The target is an Lcl C-terminal domain-containing protein from Burkholderiales.

Target sequence: MDTAVKPTPTVSGTPYAGGFYAGRINIEGEQYAIIVAPKAAGEVEAAWHKDVAAANSLSFFDGLANTKAMAEAGSEQAQRMLSMSIYGLSDWYLPSRDELELCYRNLKPTNEQNYCWRGDNPSSVPPGYAYSRNEPAQTTDSAFITGGAEAFEPEWYWTSTQNAGDPSYAWMQSFDGGDQYGYHKSYEYRARAVRRVLIIE

Starting minibinder: MELAERLFQFFLKRLPQPLPEEDQEIIREFFREYINLEFEDEEDLERQIEEKLKENGLSYMAEMFFSHIMLFKHLGEDLFEGEEER

Predicted structure:
Amino acid sequence: MDTAVKPTPTVSGTPYAGGFYAGRINIEGEQYAIIVAPKAAGEVEAAWHKDVAAANSLSFFDGLANTKAMAEAGSEQAQRMLSMSIYGLSDWYLPSRDELELCYRNLKPTNEQNYCWRGDNPSSVPPGYAYSRNEPAQTTDSAFITGGAEAFEPEWYWTSTQNAGDPSYAWMQSFDGGDQYGYHKSYEYRARAVRRVLIIE
Amino acid sequence: MELAERLFQFFLKRLPQPLPEEDQEIIREFFREYINLEFEDEEDLERQIEEKLKENGLSYMAEMFFSHIMLFKHLGEDLFEGEEER
Repeated sequence: MDTAVKPTPTVSGTPYAGGFYAGRINIEGEQYAIIVAPKAAGEVEAAWHKDVAAANSLSFFDGLANTKAMAEAGSEQAQRMLSMSIYGLSDWYLPSRDELELCYRNLKPTNEQNYCWRGDNPSSVPPGYAYSRNEPAQTTDSAFITGGAEAFEPEWYWTSTQNAGDPSYAWMQSFDGGDQYGYHKSYEYRARAVRRVLIIE
Repeated sequence: MELAERLFQFFLKRLPQPLPEEDQEIIREFFREYINLEFEDEEDLERQIEEKLKENGLSYMAEMFFSHIMLFKHLGEDLFEGEEER
């Protein structure tokens, strides 16, 4: 049986590998395609950790390692993400801060200006530059613009990156202008699962 | 008063939850301090802001506060034109 290997997409929003291509991330020297889960199955509202337990989840780039650390620390959201099955795939996780910023940069849902000075992303491939008022622009993918079936809501989303200065807090990414903000782990906010696919080219 | 307070109110509207009034007074004063502060090195300014916010138990907002200061220093009152487009 022949199995065709699909090349990595170059356009964000392209259906790929069980979800939607969001771009490339470098994780410890390896390049990965980041795949956003379908919204209906992969977007939830949950606390980062109801019991506010410290987790060994400090990576800005490796959301899978972070999510495993969260689950080990007792996070129900992380345990659920690691156990979910979407299109027969079970390697979904909560994106790291840099992985989720990549999703904002490439799949921004609104045509509003950016309100974040520091949008740069050293983990993306190529590295993300700092934002301007109009860059990043709204995505051109009709499924990901506001109101589209797969769109991020223009609201705050959890990342799997714990705040290093205060373990009661974890980082959030705004999809309403690009801000990043530390917030108390016990509050329920949106989260969108991703997975990654190693790029061998 | 006017510009620093306007920037402070702009910042407040973008937070995921309201700040307690005690924290609001601290942040309002920081906007007054930093809005006109001249600096040579962006990274040194960011580090100073992080330290001051940490001393007040507000380290979790450091990046967003720094962003708003820098956006205003770059755009001036044009920053607020985005509000009119909402």

All structures here are computed, so every effect on binding is a prediction rather than a measurement.

## Design 1: H68V

Introducing H68V is predicted to lower binding to the target. His68, on binder helix 4, only grazes the target's Tyr115 and Asp179, and valine makes no lasting contact. Elsewhere, binder Met64 loses its packing on target Trp156, while binder Glu42 gains some on target Trp117. The cost may therefore be indirect. The starting sequence remains the baseline.

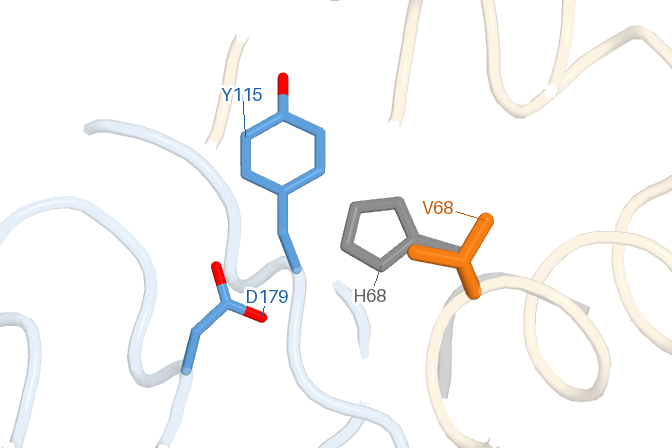
H68V near target Tyr115 and Asp179, with the old side chain in gray, the new one in orange and target residues in blue. The close-ups each come from a single predicted structure, whose polar contacts are dashed; the text counts only contacts that most of the models share.

## Design 2: S67T and L79N

The model says S67T with L79N greatly weakens the interface. Ser67, on binder helix 4, sits against target Cys116 and Trp117 and hydrogen-bonds to the Trp117 backbone. Threonine keeps only the Cys116 contact. On helix 5, Asn79 trades leucine's packing on target Tyr115 for a hydrogen bond to target Arg133. Binder Glu42 and Leu71 also lose contacts with Trp117, suggesting that this whole patch loosens, though neither mutation can be singled out. Both are dropped.

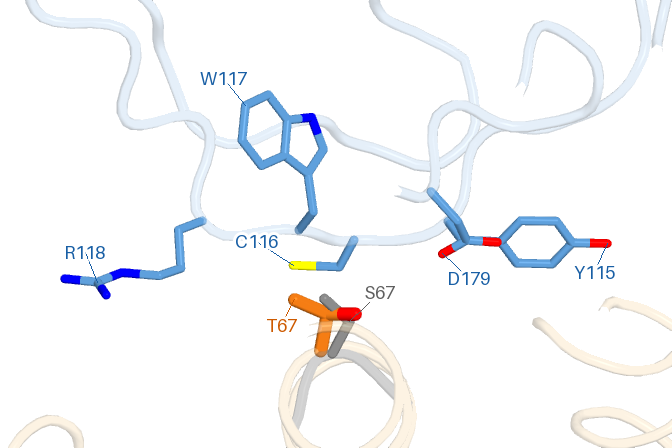
S67T beside target Cys116, Trp117 and Arg118.

## Design 3: R14Y

With R14Y, the complex is predicted to form much less readily. Arg14, on binder helix 1, lies against target Tyr115 and forms a salt bridge with target Asp179. Tyrosine preserves the packing but has no positive charge, and nothing new makes up for the lost bridge. The baseline keeps arginine.

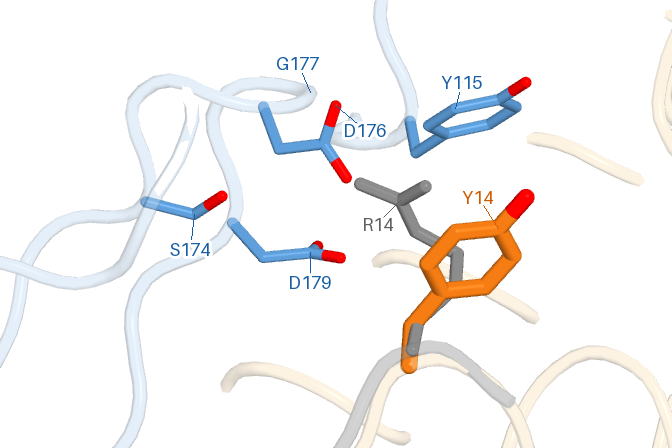
R14Y with target Tyr115, Asp176 and Asp179.

## Design 4: R14L

R14L seems to leave predicted affinity intact. Leucine also gives up the salt bridge, but it packs on target Tyr115 and its backbone hydrogen-bonds to target Trp156. Binder His68 now hydrogen-bonds to target Asp179 and the Tyr115 backbone, and binder Arg86 to Tyr115, although binder Ser67 loses its packing on target Trp117. The salt bridge thus appears replaceable when packing survives and other polar contacts compensate. With no clear gain, the baseline stands.

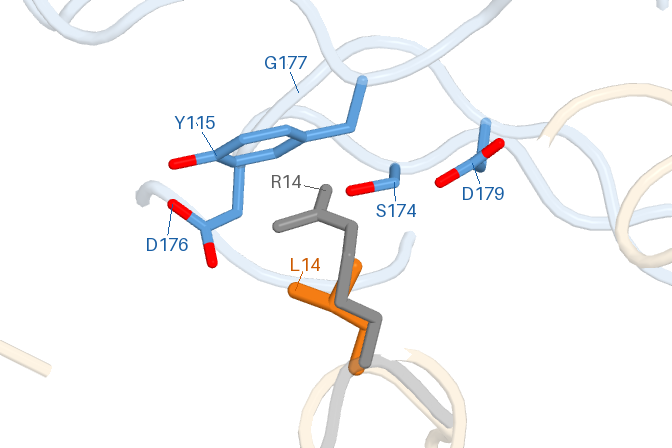
R14L beside target Tyr115 and Asp179.

## Design 5: R14L and P16E

For the R14L and P16E variant, predicted affinity declines sharply, and the model cannot place the binder reliably. In the baseline, Pro16, in the loop after binder helix 1, nestles among target Trp156, Tyr181, Tyr183 and Tyr189, with a backbone hydrogen bond to Tyr189. Since R14L alone is tolerated, P16E is the likely cause. A rigid, nonpolar ring suits these aromatics, whereas a flexible, charged glutamate would be costly to bury. The pair is discarded.

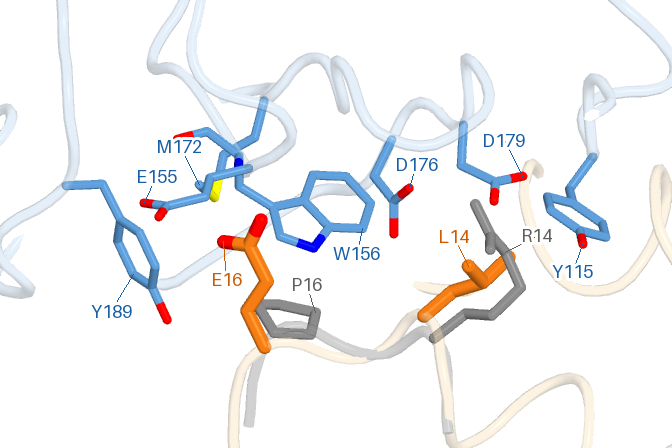
P16E and R14L, laid onto the earlier design's pose, near target Tyr115, Trp156, Asp179 and Tyr189.

## Design 6: M64E

Introducing M64E is expected to lower binding. Met64, on binder helix 4, rests on target Trp156, Asp179 and Tyr181. Glutamate keeps the Tyr181 contact but loses Trp156 and brings a negative charge close to Asp179, which probably repels it. The backbone hydrogen bond between binder Tyr60 and target Gly182 also disappears, as does the packing of binder Leu71 on target Trp117. Methionine stays.

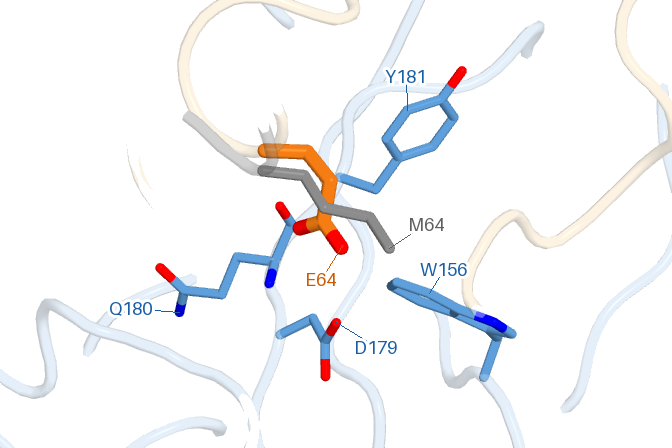
M64E with target Trp156, Asp179 and Tyr181.

## Design 7: M61L

The model says M61L weakens the interface. At this position on binder helix 4, both methionine and leucine pack on target Tyr181, and binder Tyr60 even gains a contact with target Tyr183. The contacts do not explain the decline. The baseline is unchanged.

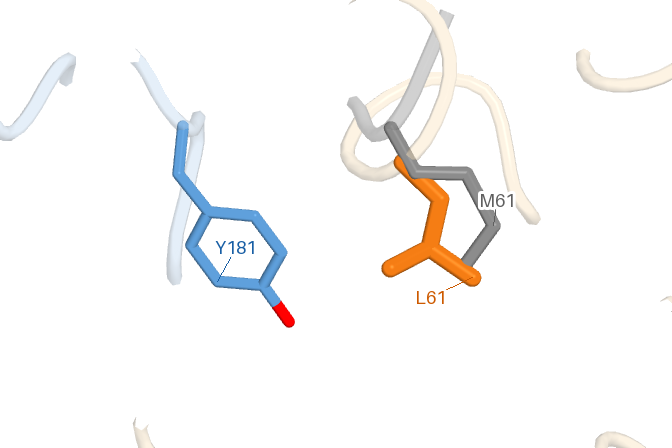
M61L next to target Tyr181.

## Design 8: M64F and L71A

With M64F and L71A, the modelled complex forms far less readily. Binder Phe64 touches the same target residues as methionine. Further along helix 4, Leu71 covers target Tyr115, Cys116 and Trp117, and alanine hardly reaches that loop. Binder Ser67 also loses packing on Trp117, while binder Arg86 gains some on Tyr115. A gap at position 71 is a plausible cause, but a poor fit of the rigid phenylalanine cannot be excluded. Neither mutation is kept.

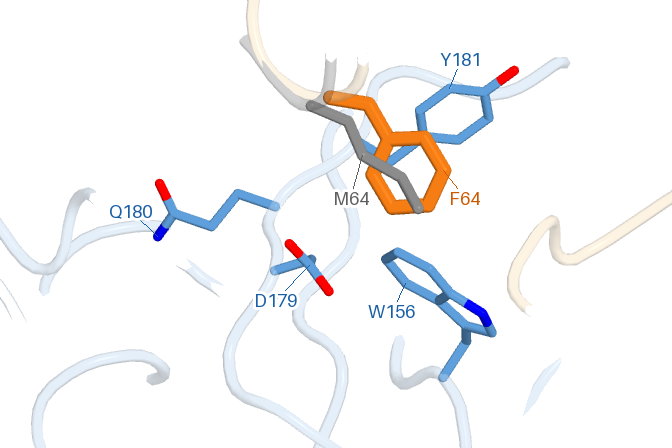
M64F against target Trp156, Asp179 and Tyr181.

## Design 9: S67Y

S67Y seems to diminish predicted affinity severely, and no trustworthy bound arrangement emerges. The binder's small Ser67 lies close enough to the target loop to hydrogen-bond to the Trp117 backbone. A tyrosine ring probably has no room there, which would also fit the loss of that bond with threonine in design 2. Serine stays.

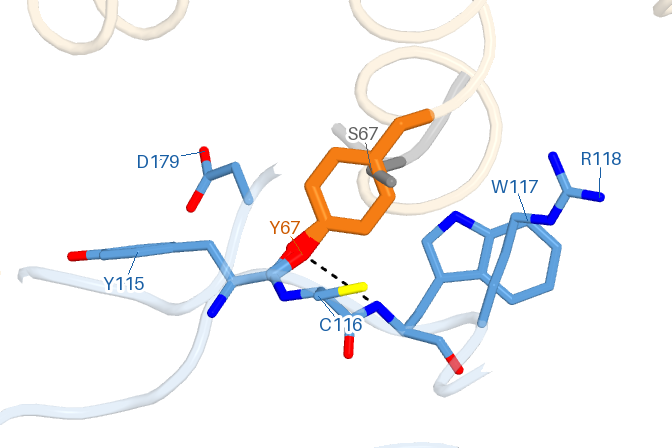
S67Y at target Cys116, Trp117 and Arg118.

## Design 10: E46D and M64I

For the E46D and M64I variant, computed affinity declines. Asp46, on binder helix 3, preserves glutamate's salt bridge to target Arg118, and binder Ile64 still meets target Trp156, Asp179 and Tyr181. The contacts offer no explanation. Aspartate and isoleucine both favor helices less than the residues they replace, which might contribute. The baseline keeps neither.

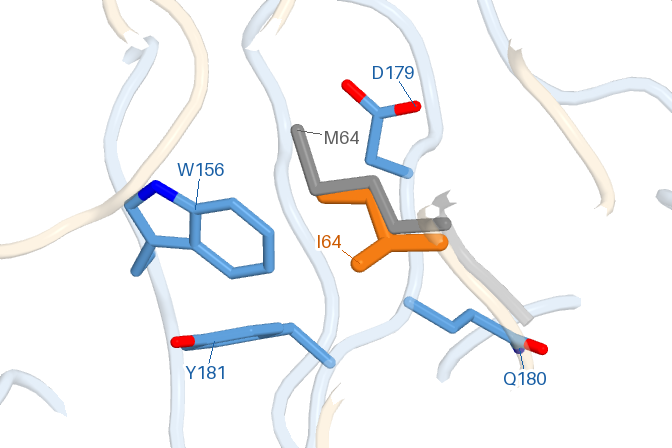
M64I with target Trp156, Asp179 and Tyr181.

## Design 11: R14A

Introducing R14A is predicted to lower binding substantially. Alanine loses both the packing on target Tyr115 and the salt bridge to target Asp179, making only a backbone hydrogen bond to target Trp156. Binder Arg86 takes up both lost contacts without rescuing the design. Comparison with leucine suggests that position 14 itself needs some nonpolar bulk, though tyrosine shows that bulk alone is not enough. Arg14 stays.

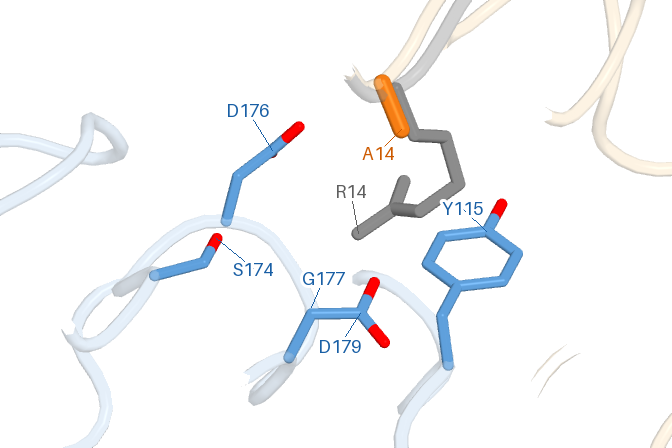
R14A near target Tyr115 and Asp179.

## Design 12: G82D and E83L

The model says G82D with E83L leaves the interface about as strong as before. The original residues, at the end of binder helix 5 and in the following loop, only brush the target. Leu83 now packs on target Glu112 and Gln113, and the backbone of binder Glu81 hydrogen-bonds to Gln113. However, binder Asp82 and Glu84 both sit near the like-charged Glu112. New contacts and repulsion may cancel, or this edge may matter little. The pair is not carried forward.

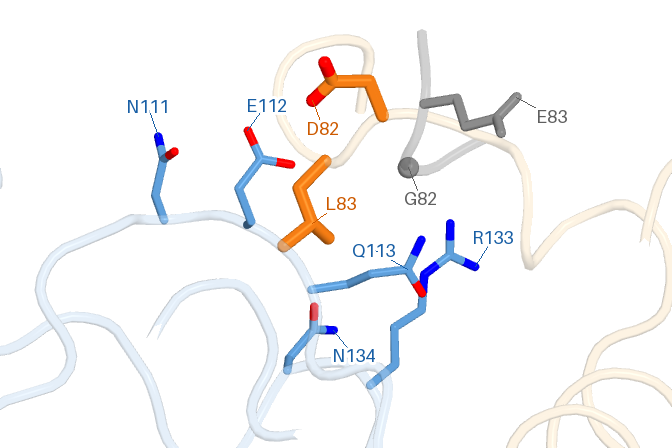
E83L and G82D near target Glu112, Gln113 and Arg133, with the old binder laid onto the new pose.

## Design 13: L71Y

With L71Y, the complex is predicted to form more readily. Tyrosine retains leucine's packing on target Tyr115, Cys116 and Trp117 and extends to Asn114, Ser132 and Arg133. It also hydrogen-bonds to the backbones of Cys116 and Ser132. Nearby, binder Glu42 and Phe66 gain packing on Trp117 and binder Leu75 on Arg133, while binder Leu79 loses its backbone hydrogen bond to target Gln113.

Tyrosine likely suits this site because its ring fills the space between the target loops while its hydroxyl satisfies exposed backbone groups. This design becomes the baseline.

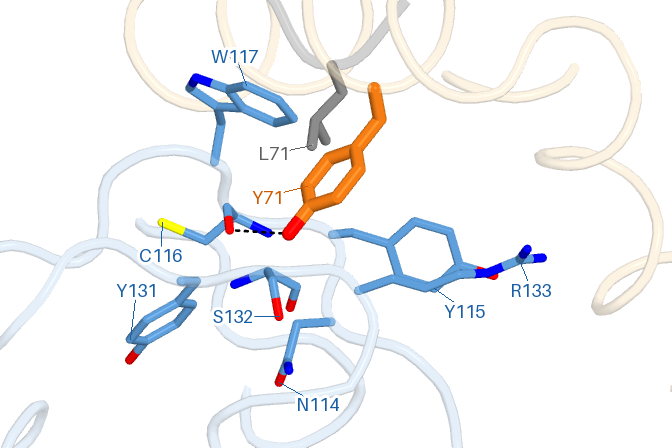
L71Y among target Tyr115, Cys116, Trp117, Ser132 and Arg133.

## Design 14: R14E

R14E seems to diminish predicted affinity sharply relative to the new baseline. Glutamate makes a backbone hydrogen bond to target Trp156 but loses the Tyr115 packing. In place of the salt bridge, it puts a negative charge near target Asp176 and Asp179, making repulsion a likely cause. Binder Tyr71 also loses its hold on target Ser132. The baseline retains Arg14.

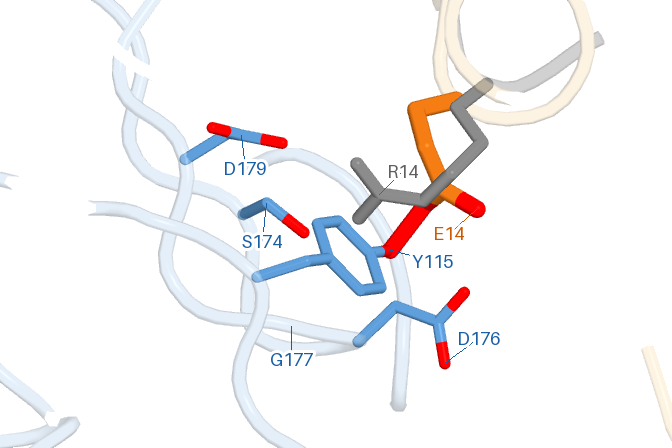
R14E near target Tyr115, Asp176 and Asp179.

## Design 15: E42T and E46A

For the E42T and E46A variant, predicted affinity improves. On binder helix 3, Glu42 packs on and hydrogen-bonds to target Trp117, and Glu46 forms a salt bridge with target Arg118. Thr42 has no persistent contact, and Ala46 only skims Arg118, so these changes do not explain the gain.

Binder Glu43 pairs with Arg118 in this design, and thinning a cluster of negative charges may help the helix, but that is conjecture. Neither mutation is tested alone. Both join L71Y in the baseline.

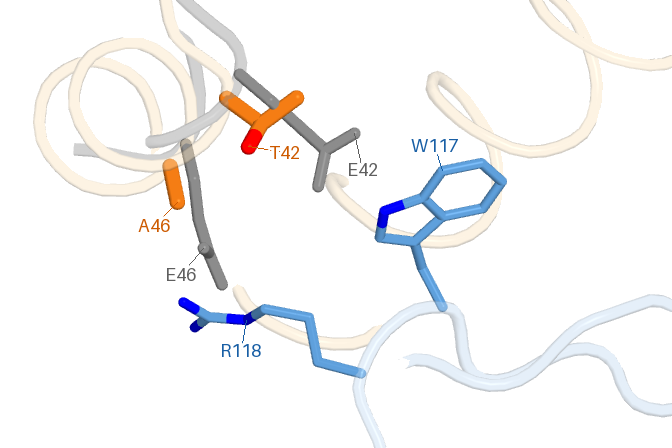
E42T and E46A beside target Trp117 and Arg118.

## Design 16: R14E and L79F

Introducing R14E with L79F is expected to lower binding greatly. In this baseline, binder Arg14 hydrogen-bonds to the backbone of target Asp176, in addition to its Tyr115 and Asp179 contacts. Glutamate loses these and again faces both aspartates. Binder Phe79 packs on Tyr115 as leucine does and adds a backbone hydrogen bond to target Gln113. Given design 14, R14E probably accounts for the drop, and the effect of L79F remains unknown. Both are dropped.

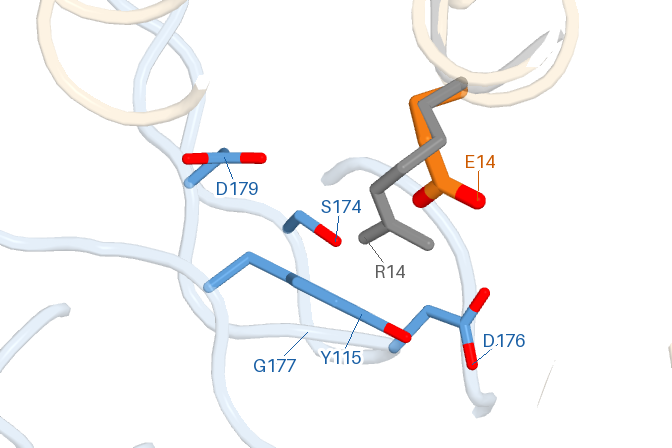
R14E with target Tyr115, Asp176 and Asp179.

## The best design

Design 15, carrying E42T, E46A and L71Y, is the best overall. It has a confidently modelled interface and is predicted to bind far better than the starting sequence.

Final sequence: MELAERLFQFFLKRLPQPLPEEDQEIIREFFREYINLEFEDTEDLARQIEEKLKENGLSYMAEMFFSHIMYFKHLGEDLFEGEEER

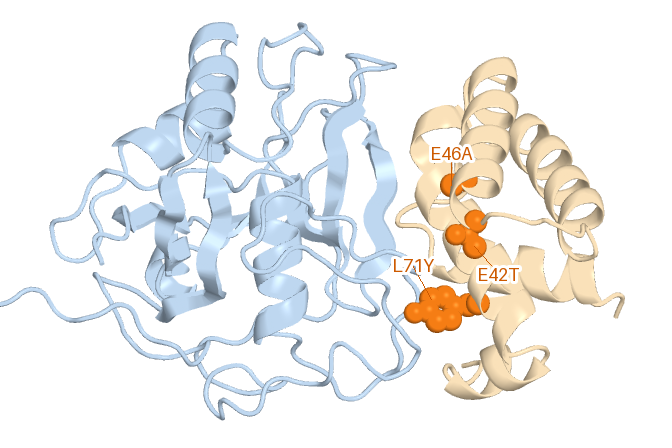
The final complex, with the target in pale blue, the binder in pale orange and side chains that differ from the start as orange spheres.

## What this target wants

The predictions favor a binder that covers two neighboring surfaces. The first is the target's aromatic patch of Trp156, Tyr181, Tyr183 and Tyr189. Proline at binder position 16 and flexible, nonpolar methionines at 61 and 64 suit it, and every design replacing one of them fares worse. Binder Leu15, Gln17 and Tyr60 also contact this patch but are untested.

The second is the target loop from Asn114 to Arg118. Here the predictions favor a small hydrogen-bonding serine at binder position 67 and a large tyrosine at 71 that reaches toward target Ser132. Binder Phe66, Met70 and His74 add packing on Trp117, and His68 is better kept than changed to valine. Between the two surfaces, arginine at position 14 supplies both packing on target Tyr115 and a charge partner for Asp179. Leucine is the only tolerated substitute among those tried.

The models disfavor acidic side chains near target Asp176 and Asp179 or within the aromatic patch, bulk at position 67, and alanine or tyrosine at 14. Not every polar contact needs preserving: predicted binding improves when the glutamates at 42 and 46 are replaced together.